Student: Which surface of the target does this antibody Fv cover?

Tutor: The target is large ribosomal subunit protein bL21. The Fv lies across a lysine-bearing loop and the strand that follows it, and reaches onto neighbouring strands and loops. Every gain, loss or lack of change we discuss, like every structure, is computed rather than measured.

Student: Here is the target sequence: MYAIVRSGGRQHKVAVGDIVEVDKISTGKVGDTVELSTLLVVDGDAVTSDPWVLAGIKVQAEIVDHHKGQKIDILRYKNKTGYRRRQGHRQQYTAIKVTEIPAAAK

And here is the starting design: VH: EVQLVQSGAEVKKPGASVKVSCKASGYTFTGHDMHWVRQAPGQGLEWIGGIDPEYGTPYYRRKFQGRVTMTADTSTSTVYMELSSLRSEDTAVYYCARVSRDEESEVFFLDYWGQGTLVTVSS VL: DVQVTQSPSSLSASVGDRVTITCRSSQSLEDEDYGDSLSWYLHKPGKAPQLLIYDISNRASGVPDRFSGSGSGTDFTLTISSLQPEDFATYYCLQDTKDSLTFGQGTKVEIK

Predicted structure:
Amino acid sequence: MYAIVRSGGRQHKVAVGDIVEVDKISTGKVGDTVELSTLLVVDGDAVTSDPWVLAGIKVQAEIVDHHKGQKIDILRYKNKTGYRRRQGHRQQYTAIKVTEIPAAAK
Amino acid sequence: EVQLVQSGAEVKKPGASVKVSCKASGYTFTGHDMHWVRQAPGQGLEWIGGIDPEYGTPYYRRKFQGRVTMTADTSTSTVYMELSSLRSEDTAVYYCARVSRDEESEVFFLDYWGQGTLVTVSS
Amino acid sequence: DVQVTQSPSSLSASVGDRVTITCRSSQSLEDEDYGDSLSWYLHKPGKAPQLLIYDISNRASGVPDRFSGSGSGTDFTLTISSLQPEDFATYYCLQDTKDSLTFGQGTKVEIK
Repeated sequence: MYAIVRSGGRQHKVAVGDIVEVDKISTGKVGDTVELSTLLVVDGDAVTSDPWVLAGIKVQAEIVDHHKGQKIDILRYKNKTGYRRRQGHRQQYTAIKVTEIPAAAK
Repeated sequence: EVQLVQSGAEVKKPGASVKVSCKASGYTFTGHDMHWVRQAPGQGLEWIGGIDPEYGTPYYRRKFQGRVTMTADTSTSTVYMELSSLRSEDTAVYYCARVSRDEESEVFFLDYWGQGTLVTVSS
Repeated sequence: DVQVTQSPSSLSASVGDRVTITCRSSQSLEDEDYGDSLSWYLHKPGKAPQLLIYDISNRASGVPDRFSGSGSGTDFTLTISSLQPEDFATYYCLQDTKDSLTFGQGTKVEIK
């Protein structure tokens, strides 16, 4: 059983127990739970792709770590609204562990 | 000027749900996460969870998982927190608070807070 | 579990006094990859909490210079160099680490 989920502007294929690296979740803490938007659920031969059914499915995850990635020499401009990257900046990430993929409700 | 205006006080019975709103103005709504913090009578401040309004991604302290739902409506610049299965110990003032990040140090802080919403749970 | 303890729990002081409030954590603030930090908030009954200091020593916009913060490791202080009538409030520190977003229990400052 797996799902395709969205976190930030990225999509991830996940199964229960997977650890996925996503863009940093603000001041979320190790042990906090995250609800991810679901784009697709596959359970053997059963595929759930109806957007209205998927809107009721929230994949559950737990924050397990925060870290910085490799240094990147890029320049981006943004005032006070989330992030600003400087030359030599490291992108911030959150590692989440998928704990539950809810079954589609009948 | 940044403002966070919350909905009015609520009185609820045990087992009910409450939904508190927080309307933001004076900044780019989707550029900042929104946190919820509560203070029970005679207690300190307790963090509940937060939401990224750009993508609608909520995250909750484990203690509240299964009872709390946070949503954001970008068309009205409003964040909602719903707490279900209310108990008497959920009686508190609930605050929304905007998350900001310092560009230099990359640390986060809660720079603007709503006026608070008193939720009273009593039989 | 991380404990964040403020001292004193309450105090009374006169206008013009120098006031020092301490915040002690059971865990040292040392994770540079996460960006461990400590901030200070002012809270009056019936009002929204107000940010005073972020990242140990940085005054938030509009905060008077009579407020200053310092410290490292497990021990941090908020100092009010000359207490004013509007400064009676409860003060909270907030510890932000990878594992913890924890408020201190508060310090109530009363002006006589």

I'll mark binder residues HC for the heavy chain and LC for the light, numbered sequentially along each chain rather than by an antibody scheme. What does HC Y59R do in the first round?

Tutor: It ranks worse than the start, which remains the incumbent, our best design so far. HC Y59, in CDR-H2, rests against target I25, G28 and V34. The arginine variant cannot be placed reliably, so its contacts are unknown, but a charged group probably suits this nonpolar patch less than an aromatic ring does.

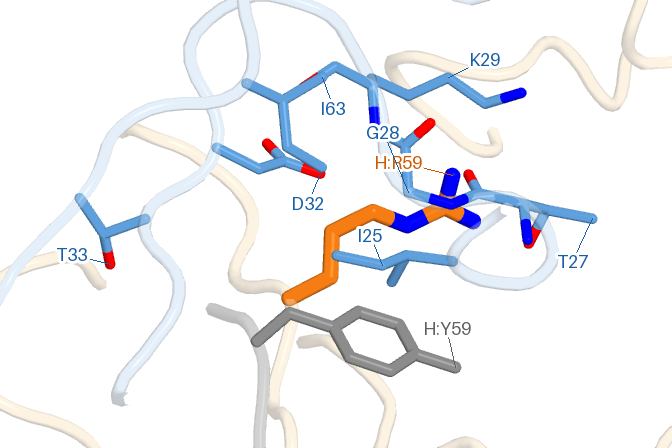
HC Y59R is overlaid on the earlier design's pose, with the old side chain gray, the new one orange and target residues, including I25, G28 and K29, blue. Throughout, dashed lines are the polar contacts of just the one model drawn; the discussion ignores those that don't recur across predictions.

Student: What about HC Y55D, in the same loop?

Tutor: This mutation is predicted to diminish binding. The tyrosine lies against target G8 and G9, where the lack of side chains leaves backbone exposed for a flat ring to cover. The variant's pose is uncertain, so I can only infer that aspartate is too small and polar to do the same.

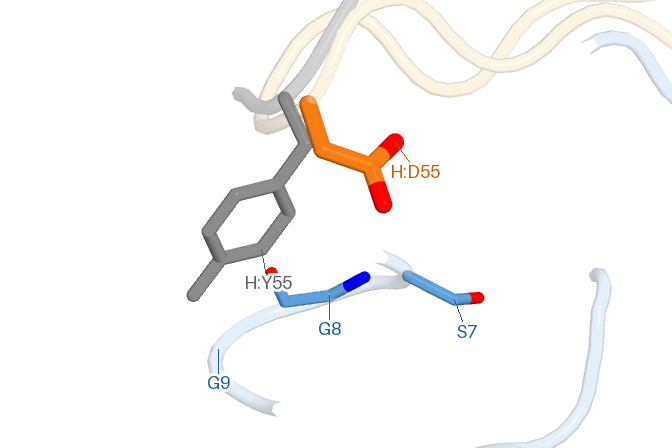
HC Y55D is shown on the earlier design's pose beside target S7, G8 and G9.

Student: How does HC Y59E fare?

Tutor: It scores below the incumbent. There is no dependable model of what replaces the ring's contacts with target I25, G28 and V34. Since both charges lose here, the likelier cause is the missing aromatic surface rather than the sign of the charge.

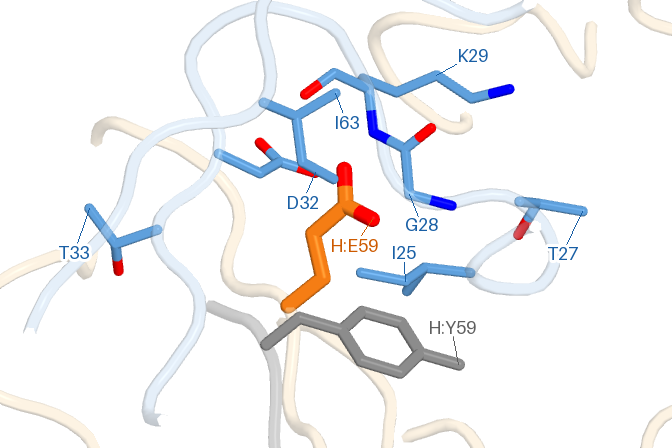
HC Y59E is superimposed on the earlier design's pose near target I25, G28, K29 and D32.

Student: And its neighbour, with HC P58I?

Tutor: That ranks far better and becomes the incumbent. Both residues make a backbone-to-backbone hydrogen bond with target E35, though isoleucine gives up proline's packing against it. Nearby, HC Y55 gains contact with target R6 and a hydrogen bond from its backbone to target S37, while HC Y60 settles against target T33. HC W47 loses its contact with target D32, and HC E106 its salt bridge to target K68.

The isoleucine adds no contact of its own, so removing proline's rigid ring may let CDR-H2 fit better along the target strand.

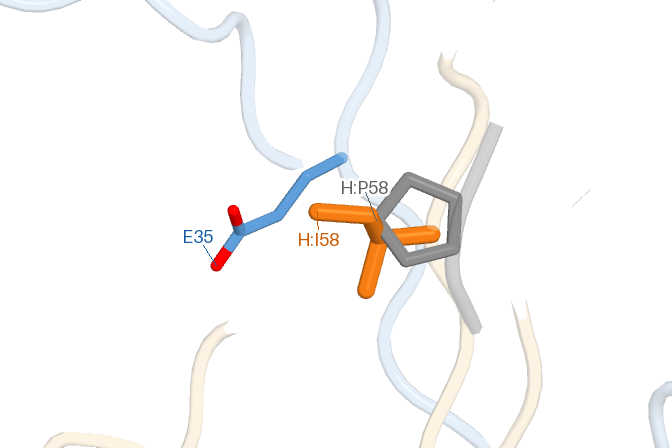
HC P58I is shown with target E35.

Student: With HC I58 carried forward, what comes of LC L101M?

Tutor: It is predicted to be neutral, so leucine stays. This CDR-L3 residue leans on target K29. Methionine keeps that contact and also reaches target T27, but the extra touch seems to add little.

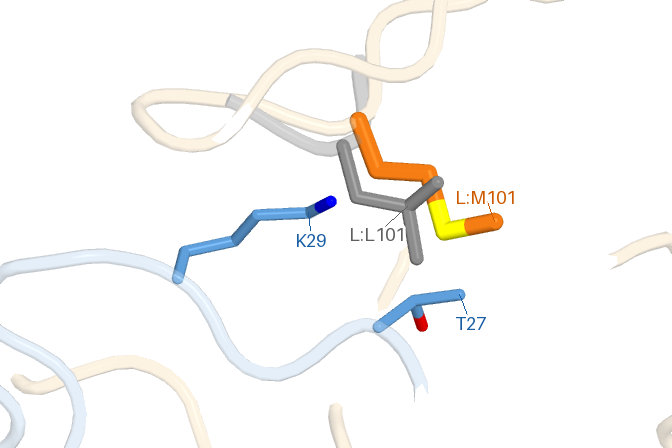
LC L101M appears beside target T27 and K29.

Student: What happens with HC Y59P?

Tutor: The variant ranks far worse. In the incumbent, the tyrosine covers target I25, S26 and G28; with proline, no trustworthy pose emerges. Proline removes the aromatic ring and also constrains the backbone, which plausibly disturbs the neighbouring backbone bonds to the target strand.

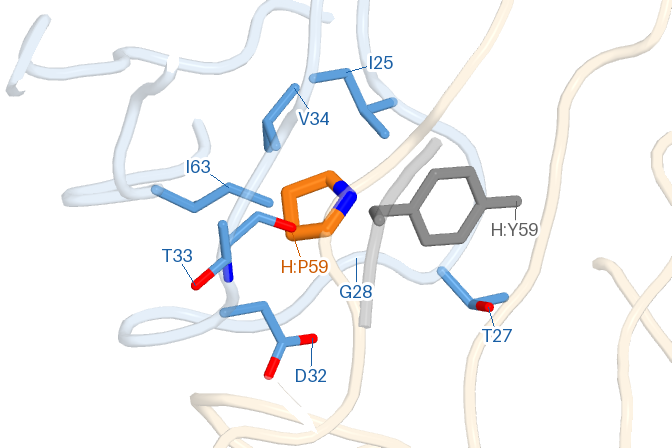
HC Y59P is laid over the earlier design's pose near target I25, G28, T33 and V34.

Student: How does HC Y55D do now that HC I58 is present?

Tutor: It is predicted to bind far more weakly than the incumbent. The tyrosine now touches target R6 as well as G8 and G9, and its backbone bonds to target S37. The aspartate variant again has no reliable placement, but the larger penalty may reflect the ring having more to lose.

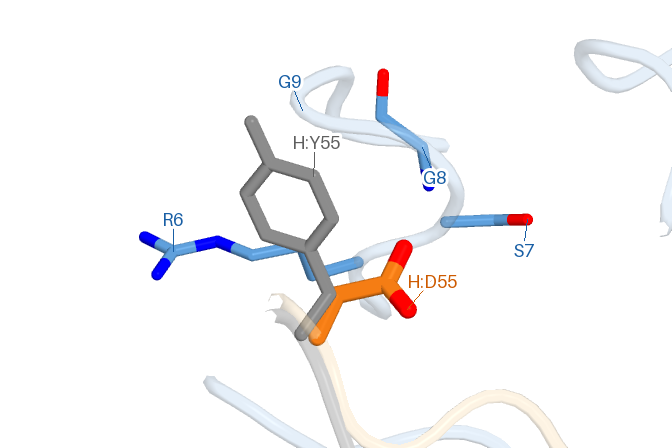
HC Y55D is set on the earlier design's pose with target R6, S7, G8 and G9.

Student: What does LC G35N do in CDR-L1?

Tutor: It is predicted to boost binding, and it joins HC I58 in the incumbent. Glycine has no consistent contact with the target, whereas asparagine hydrogen-bonds to target K68 and Q92. LC K98 also gains a bond to the backbone of target H66, while LC Y34 loses its backbone bond to target K24. An amide can both donate and accept hydrogen bonds, which probably suits this polar patch.

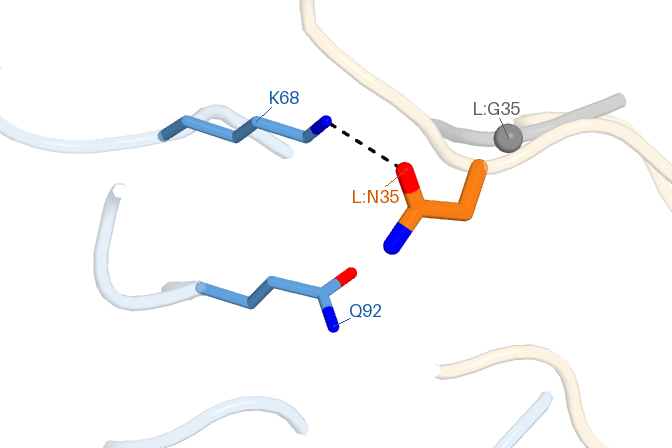
LC G35N is drawn with target K68 and Q92.

Student: And LC K98N, in CDR-L3?

Tutor: That mutation is predicted to be deleterious. Lysine forms a salt bridge with target D65, lies against target V30 and H66, pairs backbone to backbone with V30, and bonds to the backbone of H66. Asparagine retains only the packing against H66. It seems to lack the reach and charge this site favors.

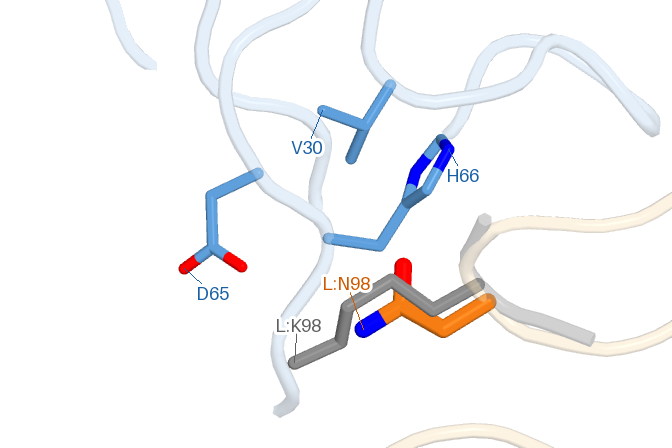
LC K98N is shown among target V30, D65 and H66.

Student: Where does HC F108Y land?

Tutor: It scores above the incumbent and is carried forward. In CDR-H3, either ring sits against target K24, S26 and T27. The added hydroxyl makes no evident hydrogen bond to the target, and a bond from the backbone of HC G56 to target K58 disappears. The contacts do not explain this gain.

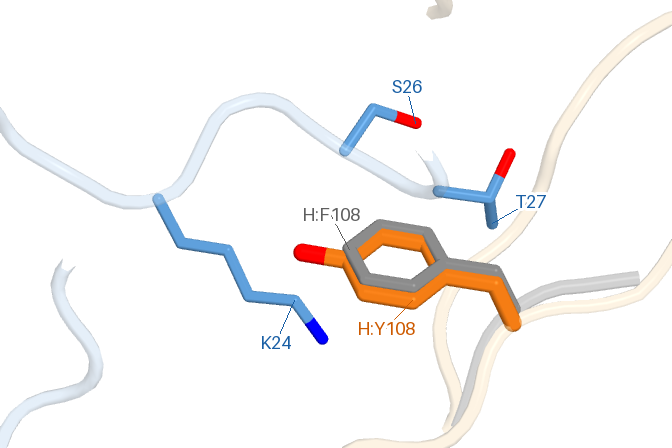
HC F108Y appears against target K24, S26 and T27.

Student: What is the result for LC L101E?

Tutor: It ranks worse. Glutamate keeps leucine's packing against target K29, adds a salt bridge to it and hydrogen-bonds to target T27, while HC Y59 loses contact with target S26. Since methionine is tolerated here, the cost of stripping water from a charged group may outweigh the new bonds. More contacts need not mean a better design.

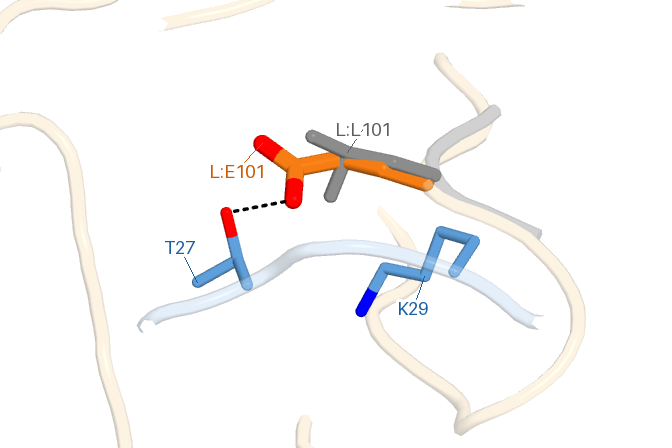
LC L101E is drawn beside target T27 and K29.

Student: How about LC K98T?

Tutor: This one scores far below the incumbent. Like asparagine, threonine keeps only the packing against target H66, losing the salt bridge to target D65, the contacts with target V30 and the bond to H66's backbone. LC N35 also loses its bond to target Q92, although HC G56 regains its own to target K58. Both replacements suggest that a long, positive side chain matters here.

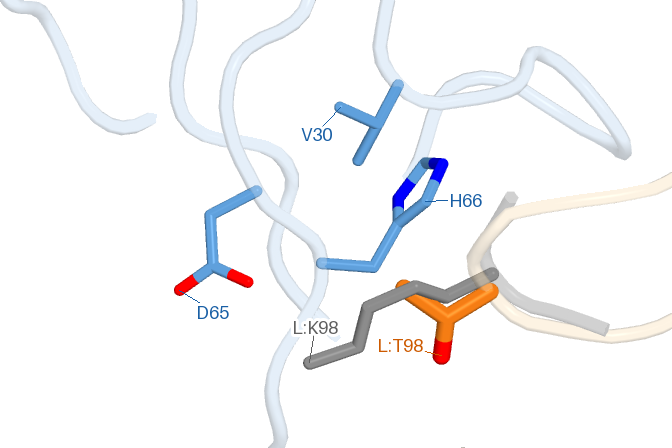
LC K98T is shown with target V30, D65 and H66.

Student: What does the round with HC G56Y show?

Tutor: The variant ranks about level with the incumbent, so glycine stays. This CDR-H2 position only grazes target E35, S37 and K58, and tyrosine does no more. There appears to be room for a ring but little for it to grip.

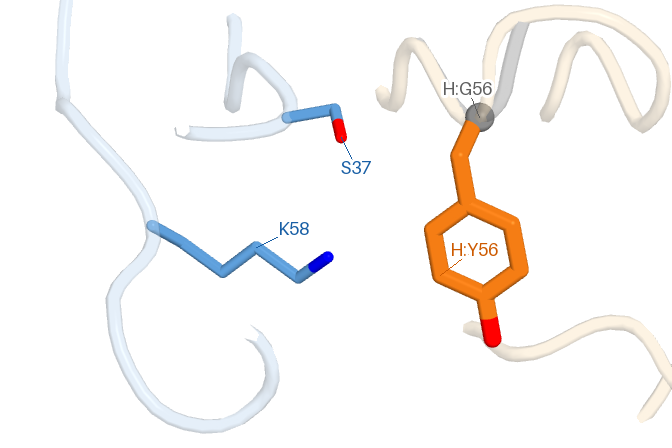
HC G56Y appears near target S37 and K58.

Student: And HC E106D, in CDR-H3?

Tutor: Predicted binding is essentially unchanged, and the mutation is not kept. Glutamate hydrogen-bonds to target H89 and Q92. The shorter aspartate holds only Q92, and LC N35 loses its bond to that same residue. These particular bonds may be worth little, perhaps because water can replace them.

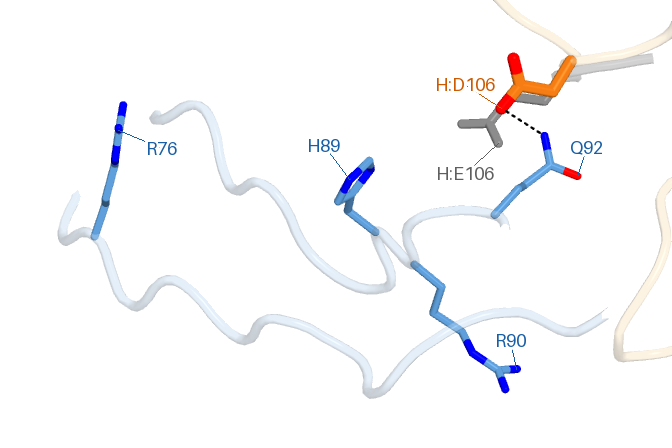
HC E106D is drawn with target R76, H89, R90 and Q92.

Student: What about HC G56K?

Tutor: It is predicted to be neutral, leaving the incumbent in place. Where glycine brushes target E35, S37 and K58, lysine brushes just E35 and S37 and forms no salt bridge. An opposite charge nearby does not guarantee a useful pairing.

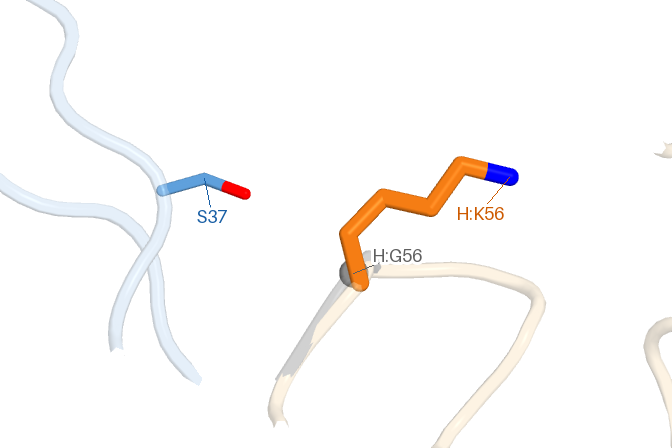
HC G56K is shown next to target S37.

Student: How does HC Y55D compare with the present incumbent?

Tutor: It ranks far worse, and this time there is a pose to read. Aspartate keeps the contact with target R6 and the backbone bond to target S37, but trades the ring's packing on target G8 and G9 for a hydrogen bond to G8's backbone. Elsewhere, HC G56 bonds to target K58, HC T57 touches target L36 and HC I58 touches target E35. These gains do not compensate, which supports the idea that covering the glycines is what counts.

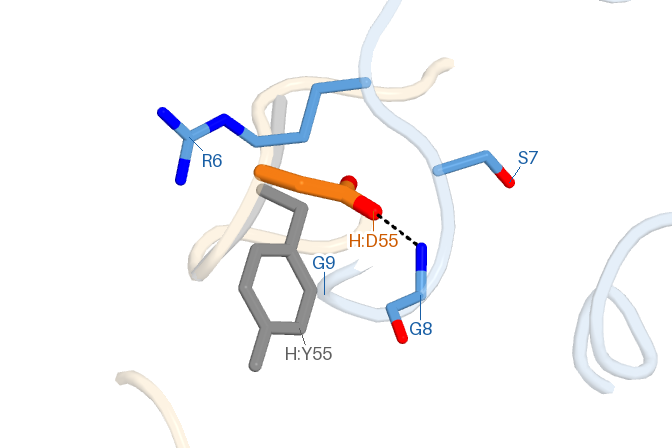
HC Y55D appears alongside target R6, S7, G8 and G9.

Student: What does LC S100D do?

Tutor: The variant is predicted to bind more weakly. Serine and aspartate alike only skim target K29 from CDR-L3, so the new charge finds no salt bridge. LC K98 loses its packing against target V30, while HC G56 gains the backbone bond to target K58. The cost may be indirect, through a shift in CDR-L3.

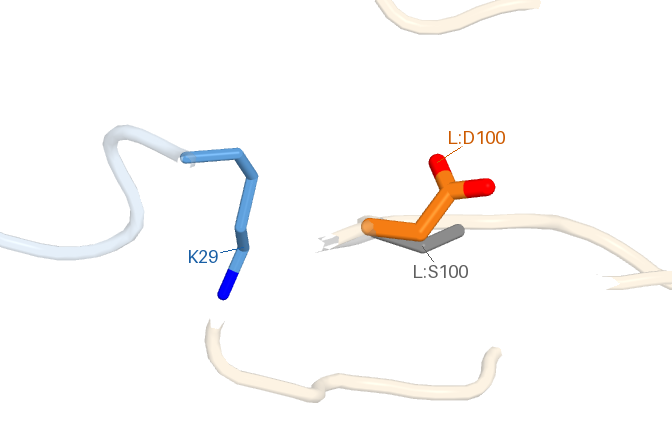
LC S100D is drawn near target K29.

Student: Which design ranks best overall?

Tutor: The one carrying HC P58I, LC G35N and HC F108Y. It ranks far better than the start, and its interface is modelled with confidence. Its sequence is: VH: EVQLVQSGAEVKKPGASVKVSCKASGYTFTGHDMHWVRQAPGQGLEWIGGIDPEYGTIYYRRKFQGRVTMTADTSTSTVYMELSSLRSEDTAVYYCARVSRDEESEVYFLDYWGQGTLVTVSS VL: DVQVTQSPSSLSASVGDRVTITCRSSQSLEDEDYNDSLSWYLHKPGKAPQLLIYDISNRASGVPDRFSGSGSGTDFTLTISSLQPEDFATYYCLQDTKDSLTFGQGTKVEIK

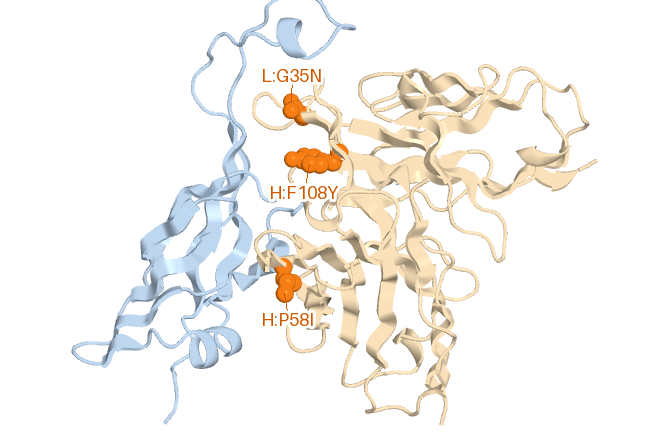
The whole final complex is shown with the target pale blue, the binder pale orange and the side chains that differ from the start as orange spheres.

Student: So what does this target want from a binder?

Tutor: The predictions favor aromatic rings over its loops: HC Y55 on target R6, G8 and G9, HC Y59 on target I25, S26 and G28, and tyrosine rather than phenylalanine at HC 108, on target K24, S26 and T27. Along the strand, HC I58 and HC Y60 make backbone bonds to target E35 and T33, and isoleucine is strongly preferred to proline at HC 58.

On the light chain, they favor a long, positive side chain at LC 98 to reach target D65, an amide at LC 35 for target K68 and Q92, and a nonpolar residue at LC 101 against target K29, which already has a salt bridge with LC D96. HC 56 tolerates tyrosine or lysine and HC 106 either acid, without gain.

They disfavor aspartate at HC 55, a charge or proline at HC 59, short neutral residues at LC 98, and added acids at LC 100 or LC 101, even with a target lysine close by.